# Reading an antibody interface on a plasmid killer protein

The target is a plasmid maintenance system killer protein, the toxin half of a system that helps bacteria keep a plasmid. The binder is an antibody Fv, with a heavy chain (HC) and a light chain (LC), each numbered sequentially from its first residue.

Target sequence: MTAYVIRYADRAARCKAALGTAQRASLEELEKRLSLNPFGAPAKSHRDNSWSATFEGGFIQYVVSNTHVVINVIDLVAA

Starting binder sequence: VH: EVQLVESGGGVVQPGGSLRLSCVASGFTFSDAEMNWVRQAPGKGLEWVAFVNNDGSRKYYAESVRGRFTISRDDSKNTVFLQMDSLRPEDTAIYYCAKQGYDDETDSYDYVLEHWGQGTLVTVSS VL: QSALTQPASVSGSPGQSITISCTGTSSNIGQYDYVSWYRQHPGEAPKAIIFDVSKRPSGISNRFSGSKFGNTASLTISGLQAEDEADYYCAAPAYGEKRLFGGGTKVTVL

A model of the two together, with the target as the first chain:
Amino acid sequence: MTAYVIRYADRAARCKAALGTAQRASLEELEKRLSLNPFGAPAKSHRDNSWSATFEGGFIQYVVSNTHVVINVIDLVAA
Amino acid sequence: EVQLVESGGGVVQPGGSLRLSCVASGFTFSDAEMNWVRQAPGKGLEWVAFVNNDGSRKYYAESVRGRFTISRDDSKNTVFLQMDSLRPEDTAIYYCAKQGYDDETDSYDYVLEHWGQGTLVTVSS
Amino acid sequence: QSALTQPASVSGSPGQSITISCTGTSSNIGQYDYVSWYRQHPGEAPKAIIFDVSKRPSGISNRFSGSKFGNTASLTISGLQAEDEADYYCAAPAYGEKRLFGGGTKVTVL
């Protein structure tokens, strides 16, 4: 079983860098779970085949490349 | 009104094959995620298979993996279940079910929000 | 074996409240809020009555309510009526995009 590499688009990366300590810790826990299975609960899929998943204080939107075993986070929204 | 109508059930011998169909109406089929769920006589519900909106993701219960294939044809508003190498324990009513969609978050939900009336598959022993 | 455990039967008198439990693990019910409940009258297809732990689909009576505490989800039927006599199943997503159902609970109205 190969873990997915998580990459952030520029804007999402800046949003991550601006997170508070508790929000960042929660997001990093989510990243660990998604790297093992980007398609399972608690994640939800969208009609355009993107995904979203929540962490404490926000959510991320991402797309998955099974060919390259990569999760591309395209948006991050914090409360 | 959402309607799901299953067909293709019948009596087959062990090792035989059947292809179930579920014709959908009352919603945009190409946007939907679809499931098959079965219920053996006098028993509970068992999820069987899932297919997402464009057919790129398909998942199966361990009990049917390698023997059953889910597919969809959006031009016919139909989801299929190809059942091969049938066993007596596959005897059940097979339901087609539409997965829910949450308009508020613009995402699919895990609920099976609409069900057909089922089609009976009997695998004689 | 189902990963979600329900009592085999629950009974109550008309007008009373009953509660059906659905116990999973910290990896499913304990981790997320995607529990759904289905009612099945004899000879009929199941019908969703609760989703996302506590939400009711359109057309479902507010006598049905859902909750979750730890690894256990609960369906409560208040103002019990004869028509509530049916089988009830809980469900939740599982690893690998699978769906788990509970074993079912037969509700009897005395």

The site is a small patch of strands and loops. Target K44, H46 and R47 give it a basic character, and R33 lies nearby on a helix. Target S45 and N49 offer polar groups, F39 and W51 offer aromatic surface, and the loop from G40 to A43 is small and rich in exposed backbone. The antibody meets this patch with all three HC loops and with LC CDR1 and CDR3.

Every structure here is modelled, and every statement about binding is a computed prediction, not a measurement. Each round edits the parent sequence, meaning the best design so far.

## Round 1: HC D106S/S107E

Both edits fall in CDR-H3. Together they are predicted to weaken binding greatly, so the parent sequence stands. In the parent, the backbone of D106 hydrogen-bonds to target H46, while the small S107 side chain packs against target K44 and H46. With the edits, the model finds no reliable placement for either residue. Glutamate is much larger than serine, and may be hard to fit into that packed spot.

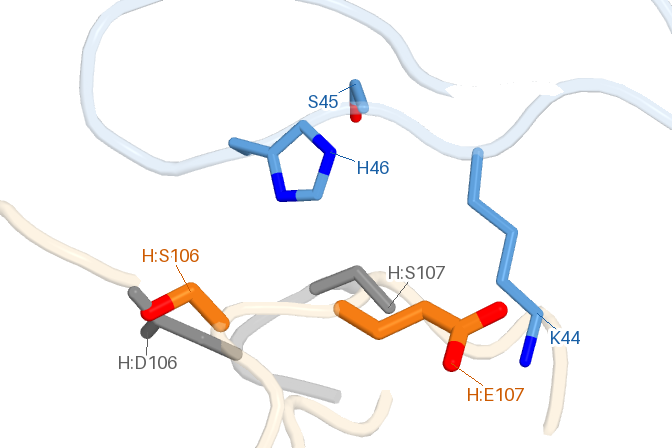
HC D106S/S107E laid onto the earlier design's pose near target K44, S45 and H46, with old side chains gray, new ones orange and target residues blue. The close-ups each come from a single predicted structure, whose polar contacts are dashed; only those that persist from model to model count as bonds in the text.

## Round 2: HC Y59S/Y108D

Y59 sits in CDR-H2 and Y108 in CDR-H3. The pair is a much poorer predicted binder, and the parent sequence is kept. Y59 only grazes target F39. Y108 does more: its backbone pairs with the backbone of target S45, and its ring packs on S45, H46 and R47. Neither replacement is placed with confidence. Aspartate has no ring to cover those three residues, a likely part of the loss.

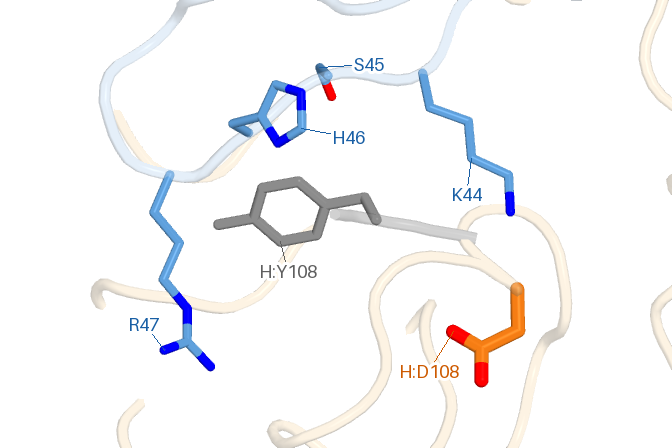
HC Y108D laid onto the earlier design's pose, with target K44, S45, H46 and R47.

## Round 3: HC D109E with LC Y95K

One edit is in CDR-H3, the other in CDR-L3. This combination is a better predicted binder and becomes the parent sequence. The edited residues themselves explain little: D109 grazes target K44 and E109 has no lasting contact, while Y95 grazes target M1 and N37 and K95 only N37. The gains appear elsewhere, where HC Y101 forms a hydrogen bond and HC D106 a salt bridge, both with target R47. How the edits lead to them is unclear.

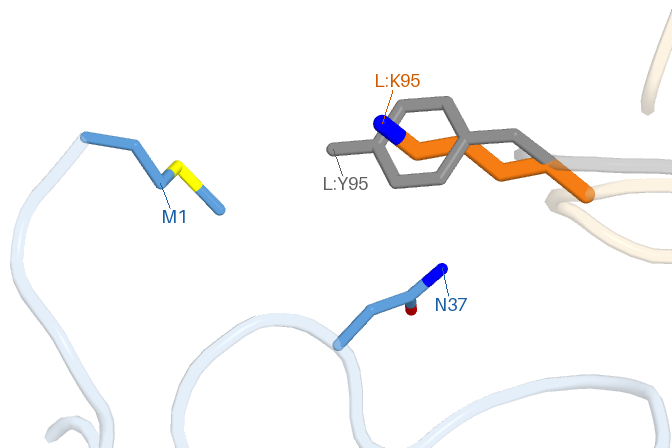
LC Y95K with target M1 and N37.

## Round 4: HC E33Y/Y108S

E33 is in CDR-H1, and Y108 is the CDR-H3 tyrosine from round 2. The calculation strongly disfavors the pair, which is not carried forward. E33 has only a marginal contact with target S45, whereas Y108 still packs on S45, H46 and R47 and keeps its backbone pairing with S45. The model cannot place either new side chain dependably. Serine is probably too small to replace the tyrosine's packing, though this pairing cannot separate the two edits.

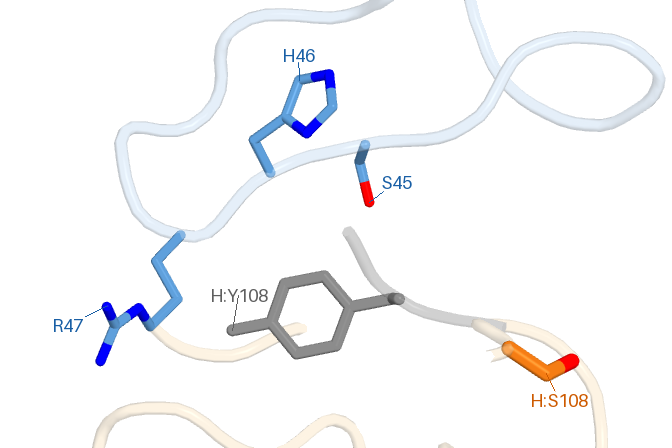
HC Y108S laid onto the earlier design's pose, with target S45, H46 and R47.

## Round 5: HC Y110D with LC P93L

These residues, from CDR-H3 and CDR-L3, both pack on target A41. Changing them is computed to be highly unfavorable, and the parent sequence remains. L93 still packs on A41. Y110, however, also uses its side chain to hydrogen-bond to the backbone of target A41 and A43, and D110 has no lasting contact. Other hydrogen bonds vanish too, from HC N52 and N53 to target N49 and from Y101 to R47, despite a new salt bridge from D103 to R47. Aspartate lacks the ring and reach of tyrosine, which may be why the loop is no longer held.

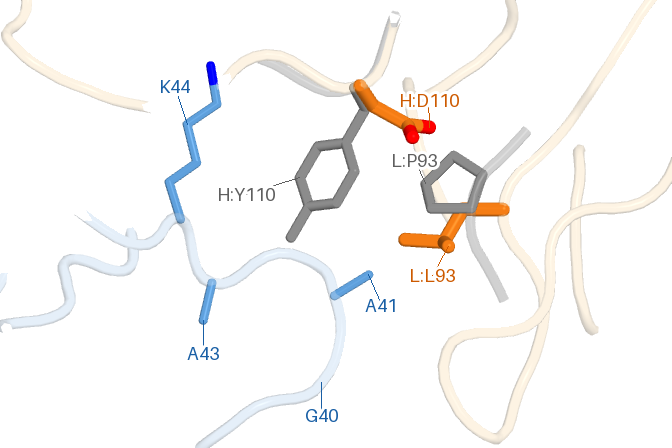
HC Y110D and LC P93L with target G40, A41, A43 and K44.

## Round 6: HC E33Y/D54N

E33Y returns, now alongside an edit in CDR-H2. The pair is predicted to strengthen binding and is the new parent sequence. Y33 hydrogen-bonds to target S45, which E33 barely reached. In exchange, the hydrogen bond from D54 to target N49 fades to a glancing contact at N54, and Y108 no longer packs on S45. A neutral, polar aromatic seems to suit the S45 site better than an acid, but D54N may also contribute.

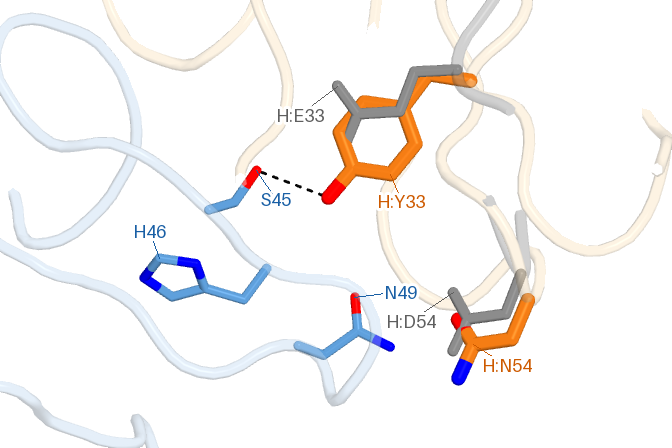
HC E33Y/D54N with target S45, H46 and N49.

## Round 7: HC Y59F/Y101G

The edits lie in CDR-H2 and CDR-H3. Binding is predicted to fall sharply, and the parent sequence is unchanged. Y59 touches target F39 only lightly, while Y101 packs on target R47. Neither F59 nor G101 gets a trustworthy position in the model. Glycine has no side chain to lay against R47, a plausible cause, with the share due to Y59F unknown.

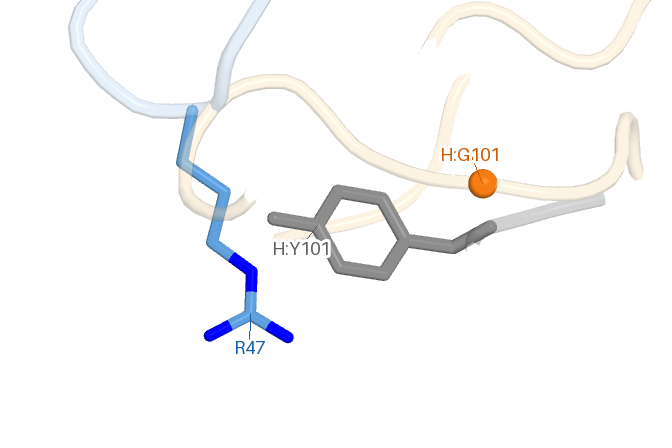
HC Y101G laid onto the earlier design's pose, with target R47.

## Round 8: HC D31N/Y110F

Here one CDR-H1 acid becomes its neutral amide, and one CDR-H3 tyrosine loses its hydroxyl. The result is a far poorer predicted binder, so neither edit is kept. D31 packs on target R47 and forms a salt bridge with it; N31 only packs. Y110 covers target G40, A41 and K44 and hydrogen-bonds to the backbone of A41 and A43; F110 packs on A41 alone. Asparagine has no charge to pair with R47 and phenylalanine no hydroxyl to hydrogen-bond, so each edit plausibly costs something.

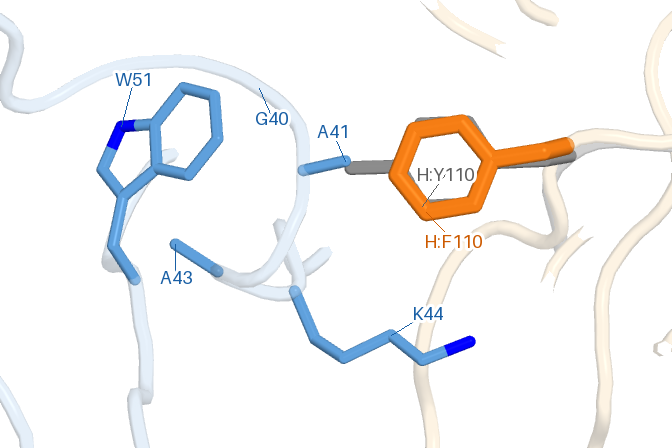
HC Y110F with target G40, A41, A43, K44 and W51.

## Round 9: HC D103E/E109S

Both positions are in CDR-H3. The calculation disfavors this pair, by a plain rather than a large margin, and the parent sequence holds. The edited residues do not show why: E103 keeps the salt bridge that D103 makes with target R47, and position 109 has no lasting contact before or after. Y108 even regains packing on target S45. What disappears is a pair of hydrogen bonds to target N49, from HC N52 and R57, which may account for some of the drop.

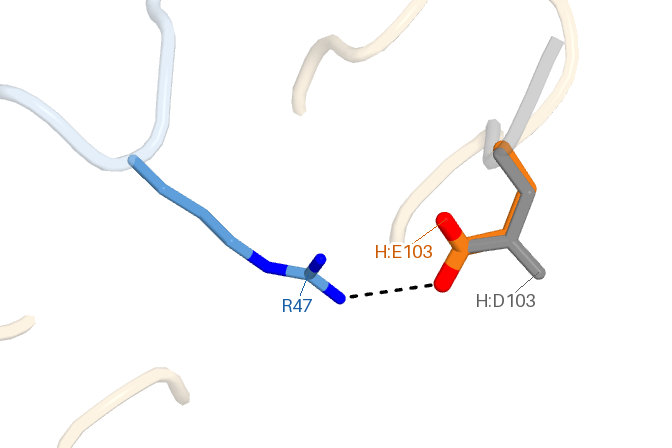
HC D103E with target R47.

## Round 10: HC Y59F with LC E97G

Y59F comes back, joined by an edit in CDR-L3. Together they are computed to be strongly unfavorable and are set aside. F59 now packs on target F39, more than Y59 managed. On the light chain, E97 packs on target W51, and G97 touches nothing steadily. Hydrogen bonds from HC N53 and R57 to target N49 are also lost. Glycine cannot supply the side chain that covered W51, which is the likelier source of trouble.

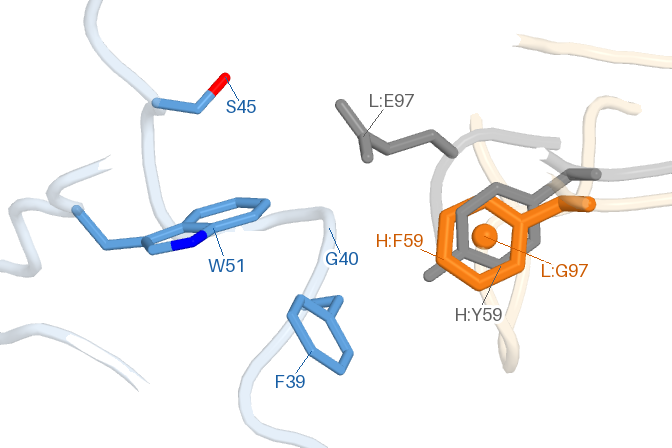
LC E97G and HC Y59F with target F39, G40, S45 and W51.

## Round 11: HC Y108F with LC Y34R

Y108 keeps its ring but loses its hydroxyl, while Y34, in CDR-L1, becomes arginine. Predicted binding is much weaker, and the parent sequence stays. Y34 packs on target A41, P42 and K44, and its side chain hydrogen-bonds to the backbone of P42. After the edits, neither residue has a pose the model trusts. Arginine would bring positive charge beside the positive K44, a probable clash of charge. Whether Y108F does harm by itself remains open.

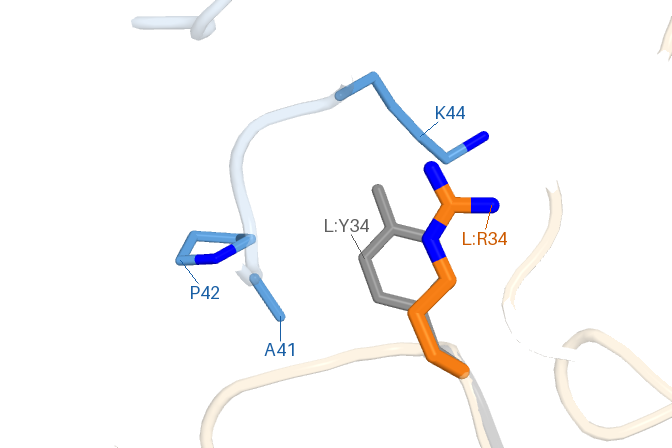
LC Y34R laid onto the earlier design's pose, with target A41, P42 and K44.

## Round 12: LC G96N/E97D

These neighbors sit in CDR-L3. The double edit is a poorer predicted binder and is not adopted. N96 gains a hydrogen bond to target N37, where G96 had only light contacts with N37, F39, G40 and A41. D97, though, merely skims F39, G40 and W51, where E97 packed on W51, and HC R57 loses its hydrogen bond to target N49. Aspartate keeps the charge but is shorter than glutamate, so reach may matter here.

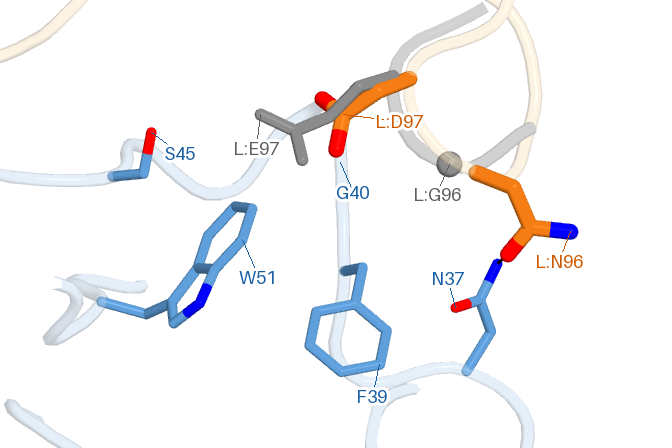
LC G96N/E97D with target N37, F39, G40, S45 and W51.

## Round 13: HC D106G with LC Y34G

Two side chains are cut back to glycine, one in CDR-H3 and one in CDR-L1. Binding is predicted to weaken plainly, and the parent sequence is retained. G106 preserves the backbone hydrogen bond to target H46. G34 keeps nothing of Y34's packing on target A41, P42 and K44 or its bond to the P42 backbone. That missing aromatic side chain is the most visible loss, though removing the D106 charge may add to it.

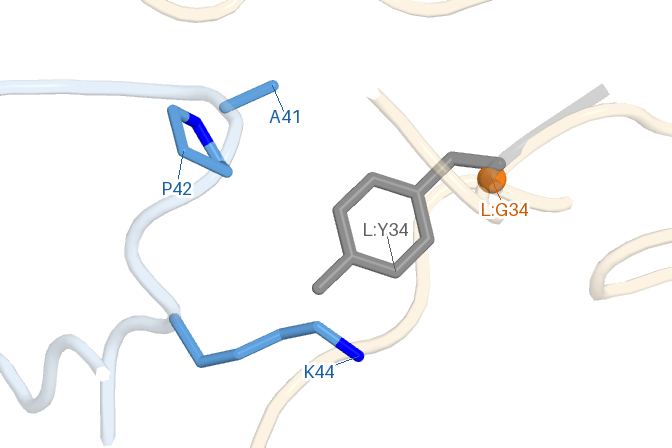
LC Y34G with target A41, P42 and K44.

## Round 14: HC R57N with LC G96I

R57 belongs to CDR-H2 and G96 to CDR-L3. The pair is heavily disfavored by the calculation, leaving the parent sequence in place. R57 packs on target F39 and W51 and hydrogen-bonds to N49; N57 only brushes F39, W51 and N66. I96 has slight contact with target N37. HC N53 also loses its hydrogen bond to N49, and LC E97 its packing on W51. Asparagine is probably too short to span what arginine covers.

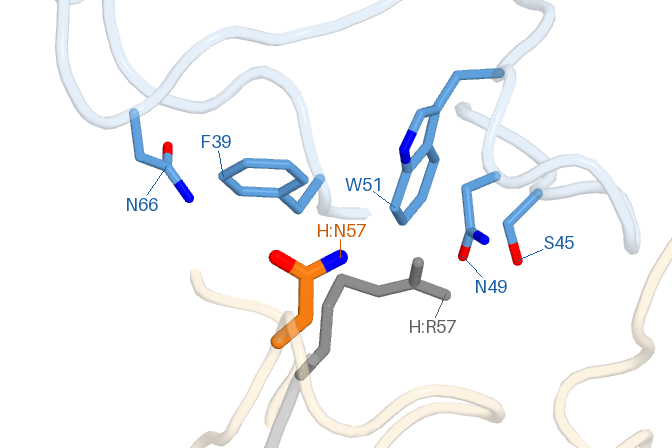
HC R57N with target F39, S45, N49, W51 and N66.

## Round 15: HC T105V/Y108R

Both edits are in CDR-H3. They make a much poorer predicted binder, and the parent sequence goes on unaltered. T105 makes only faint contact with target H46, while Y108 packs on H46 and R47 and pairs through its backbone with S45. The model settles on no credible position for V105 or R108. An arginine facing target R47 sets like charges together, a reasonable explanation for at least part of the result.

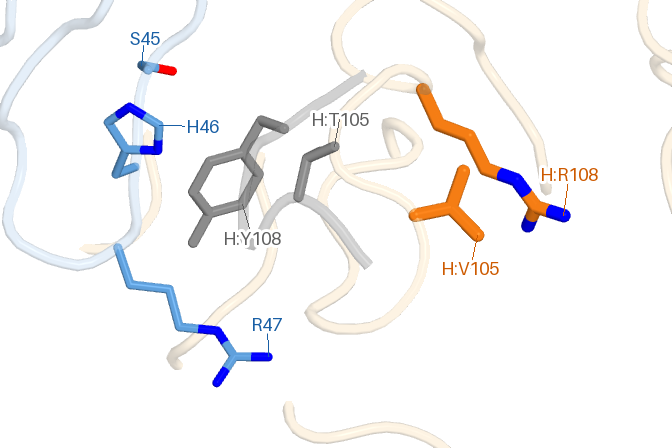
HC Y108R/T105V laid onto the earlier design's pose, with target S45, H46 and R47.

## Round 16: HC Y59R/Y108P

The same two positions as in round 2 receive different residues. Predicted binding again drops by a large amount, and the edits are dropped. Y59 still only skims target F39, and Y108 holds its usual contacts with S45, H46 and R47. No dependable pose emerges for R59 or P108. Proline removes the aromatic ring and restricts the backbone, so it probably suits neither the packing nor the backbone pairing with S45.

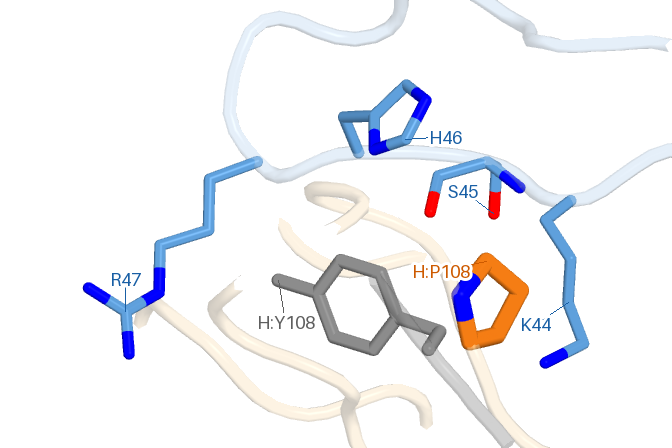
HC Y108P laid onto the earlier design's pose, with target K44, S45, H46 and R47.

## Round 17: HC Y33F/Y101F

Two tyrosines, in CDR-H1 and CDR-H3, lose their hydroxyls. The calculation rates the outcome about level with the parent sequence, which is therefore kept. F33 gives up the hydrogen bond to target S45 and only lightly touches S45 and N49. F101 packs on target R47 just as Y101 does, and HC S107 gains a hydrogen bond to H46. That gain may offset the loss at position 33.

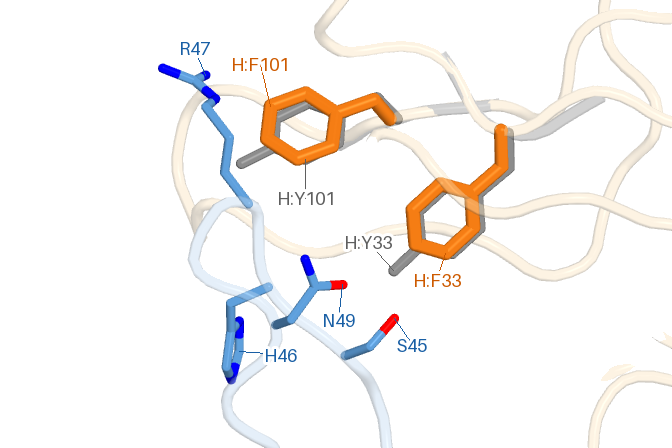
HC Y33F/Y101F with target S45, H46, R47 and N49.

## Round 18: HC Y101F with LC R99N

Y101F is tried again, this time with Y33 intact and with an edit in CDR-L3. The pair is a better predicted binder and becomes the parent sequence. F101 retains the packing on target R47, and S107 again hydrogen-bonds to H46. Position 99 has no lasting contact before or after. Removing a positive charge from a binder that faces a basic patch may help at a distance, but the contacts cannot confirm it.

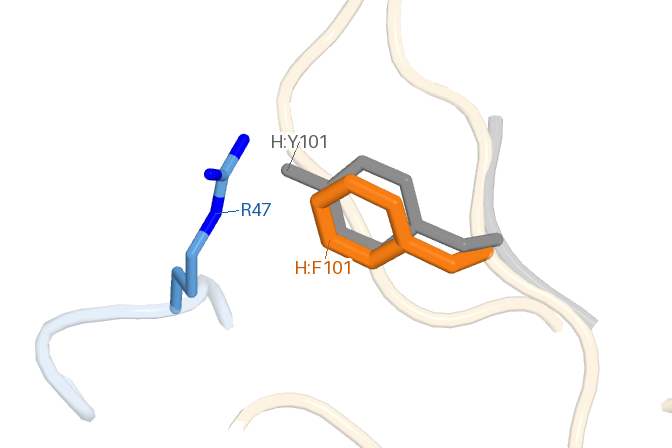
HC Y101F with target R47.

## The final design

The sequence from round 18 is the best overall, and is predicted to bind far better than the starting one. It carries HC E33Y, D54N, Y101F and D109E, and LC Y95K and R99N.

Final binder sequence: VH: EVQLVESGGGVVQPGGSLRLSCVASGFTFSDAYMNWVRQAPGKGLEWVAFVNNNGSRKYYAESVRGRFTISRDDSKNTVFLQMDSLRPEDTAIYYCAKQGFDDETDSYEYVLEHWGQGTLVTVSS VL: QSALTQPASVSGSPGQSITISCTGTSSNIGQYDYVSWYRQHPGEAPKAIIFDVSKRPSGISNRFSGSKFGNTASLTISGLQAEDEADYYCAAPAKGEKNLFGGGTKVTVL

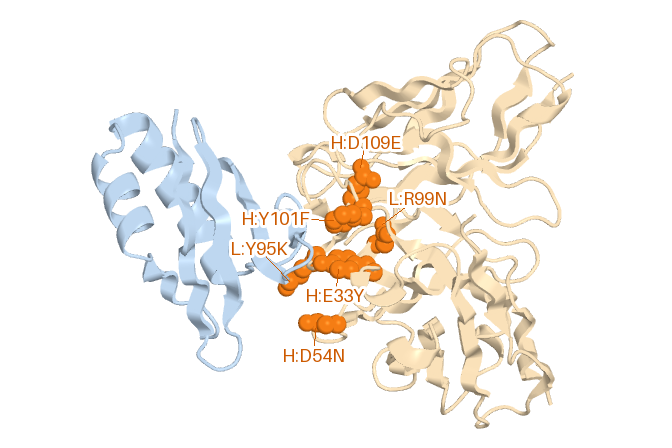
The whole final complex, with the target pale blue, the binder pale orange and the side chains that differ from the start shown as orange spheres.

## What this target wants from a binder

The predictions favor a CDR-H3 that lies closely along target S45, H46 and R47. Y108 is its center: aspartate, serine, phenylalanine, arginine and proline all came with large predicted losses, though always beside a second edit. Y110 looks similar, since neither aspartate nor phenylalanine served, which points to a side chain with both a ring and a hydroxyl. Position 101 needs an aromatic surface against R47, but not a hydroxyl.

Acids suit the basic patch. D31 and D106 are best left alone, and D103 can probably pass its salt bridge to glutamate. At position 33, tyrosine appears better than glutamate, and phenylalanine may be tolerated. Around target N49, F39 and W51, the long, polar R57 is favored over asparagine.

On the light chain, Y34 should stay aromatic, and E97 should keep both its length and its charge; shorter replacements came with predicted losses at each. Avoid placing new positive charge against K44 or R47, and avoid glycine where a side chain does the packing. Edits outside the main contacts, such as LC Y95K and R99N, can accompany gains. Because every round changed two residues, these remain leanings about single positions, not proof.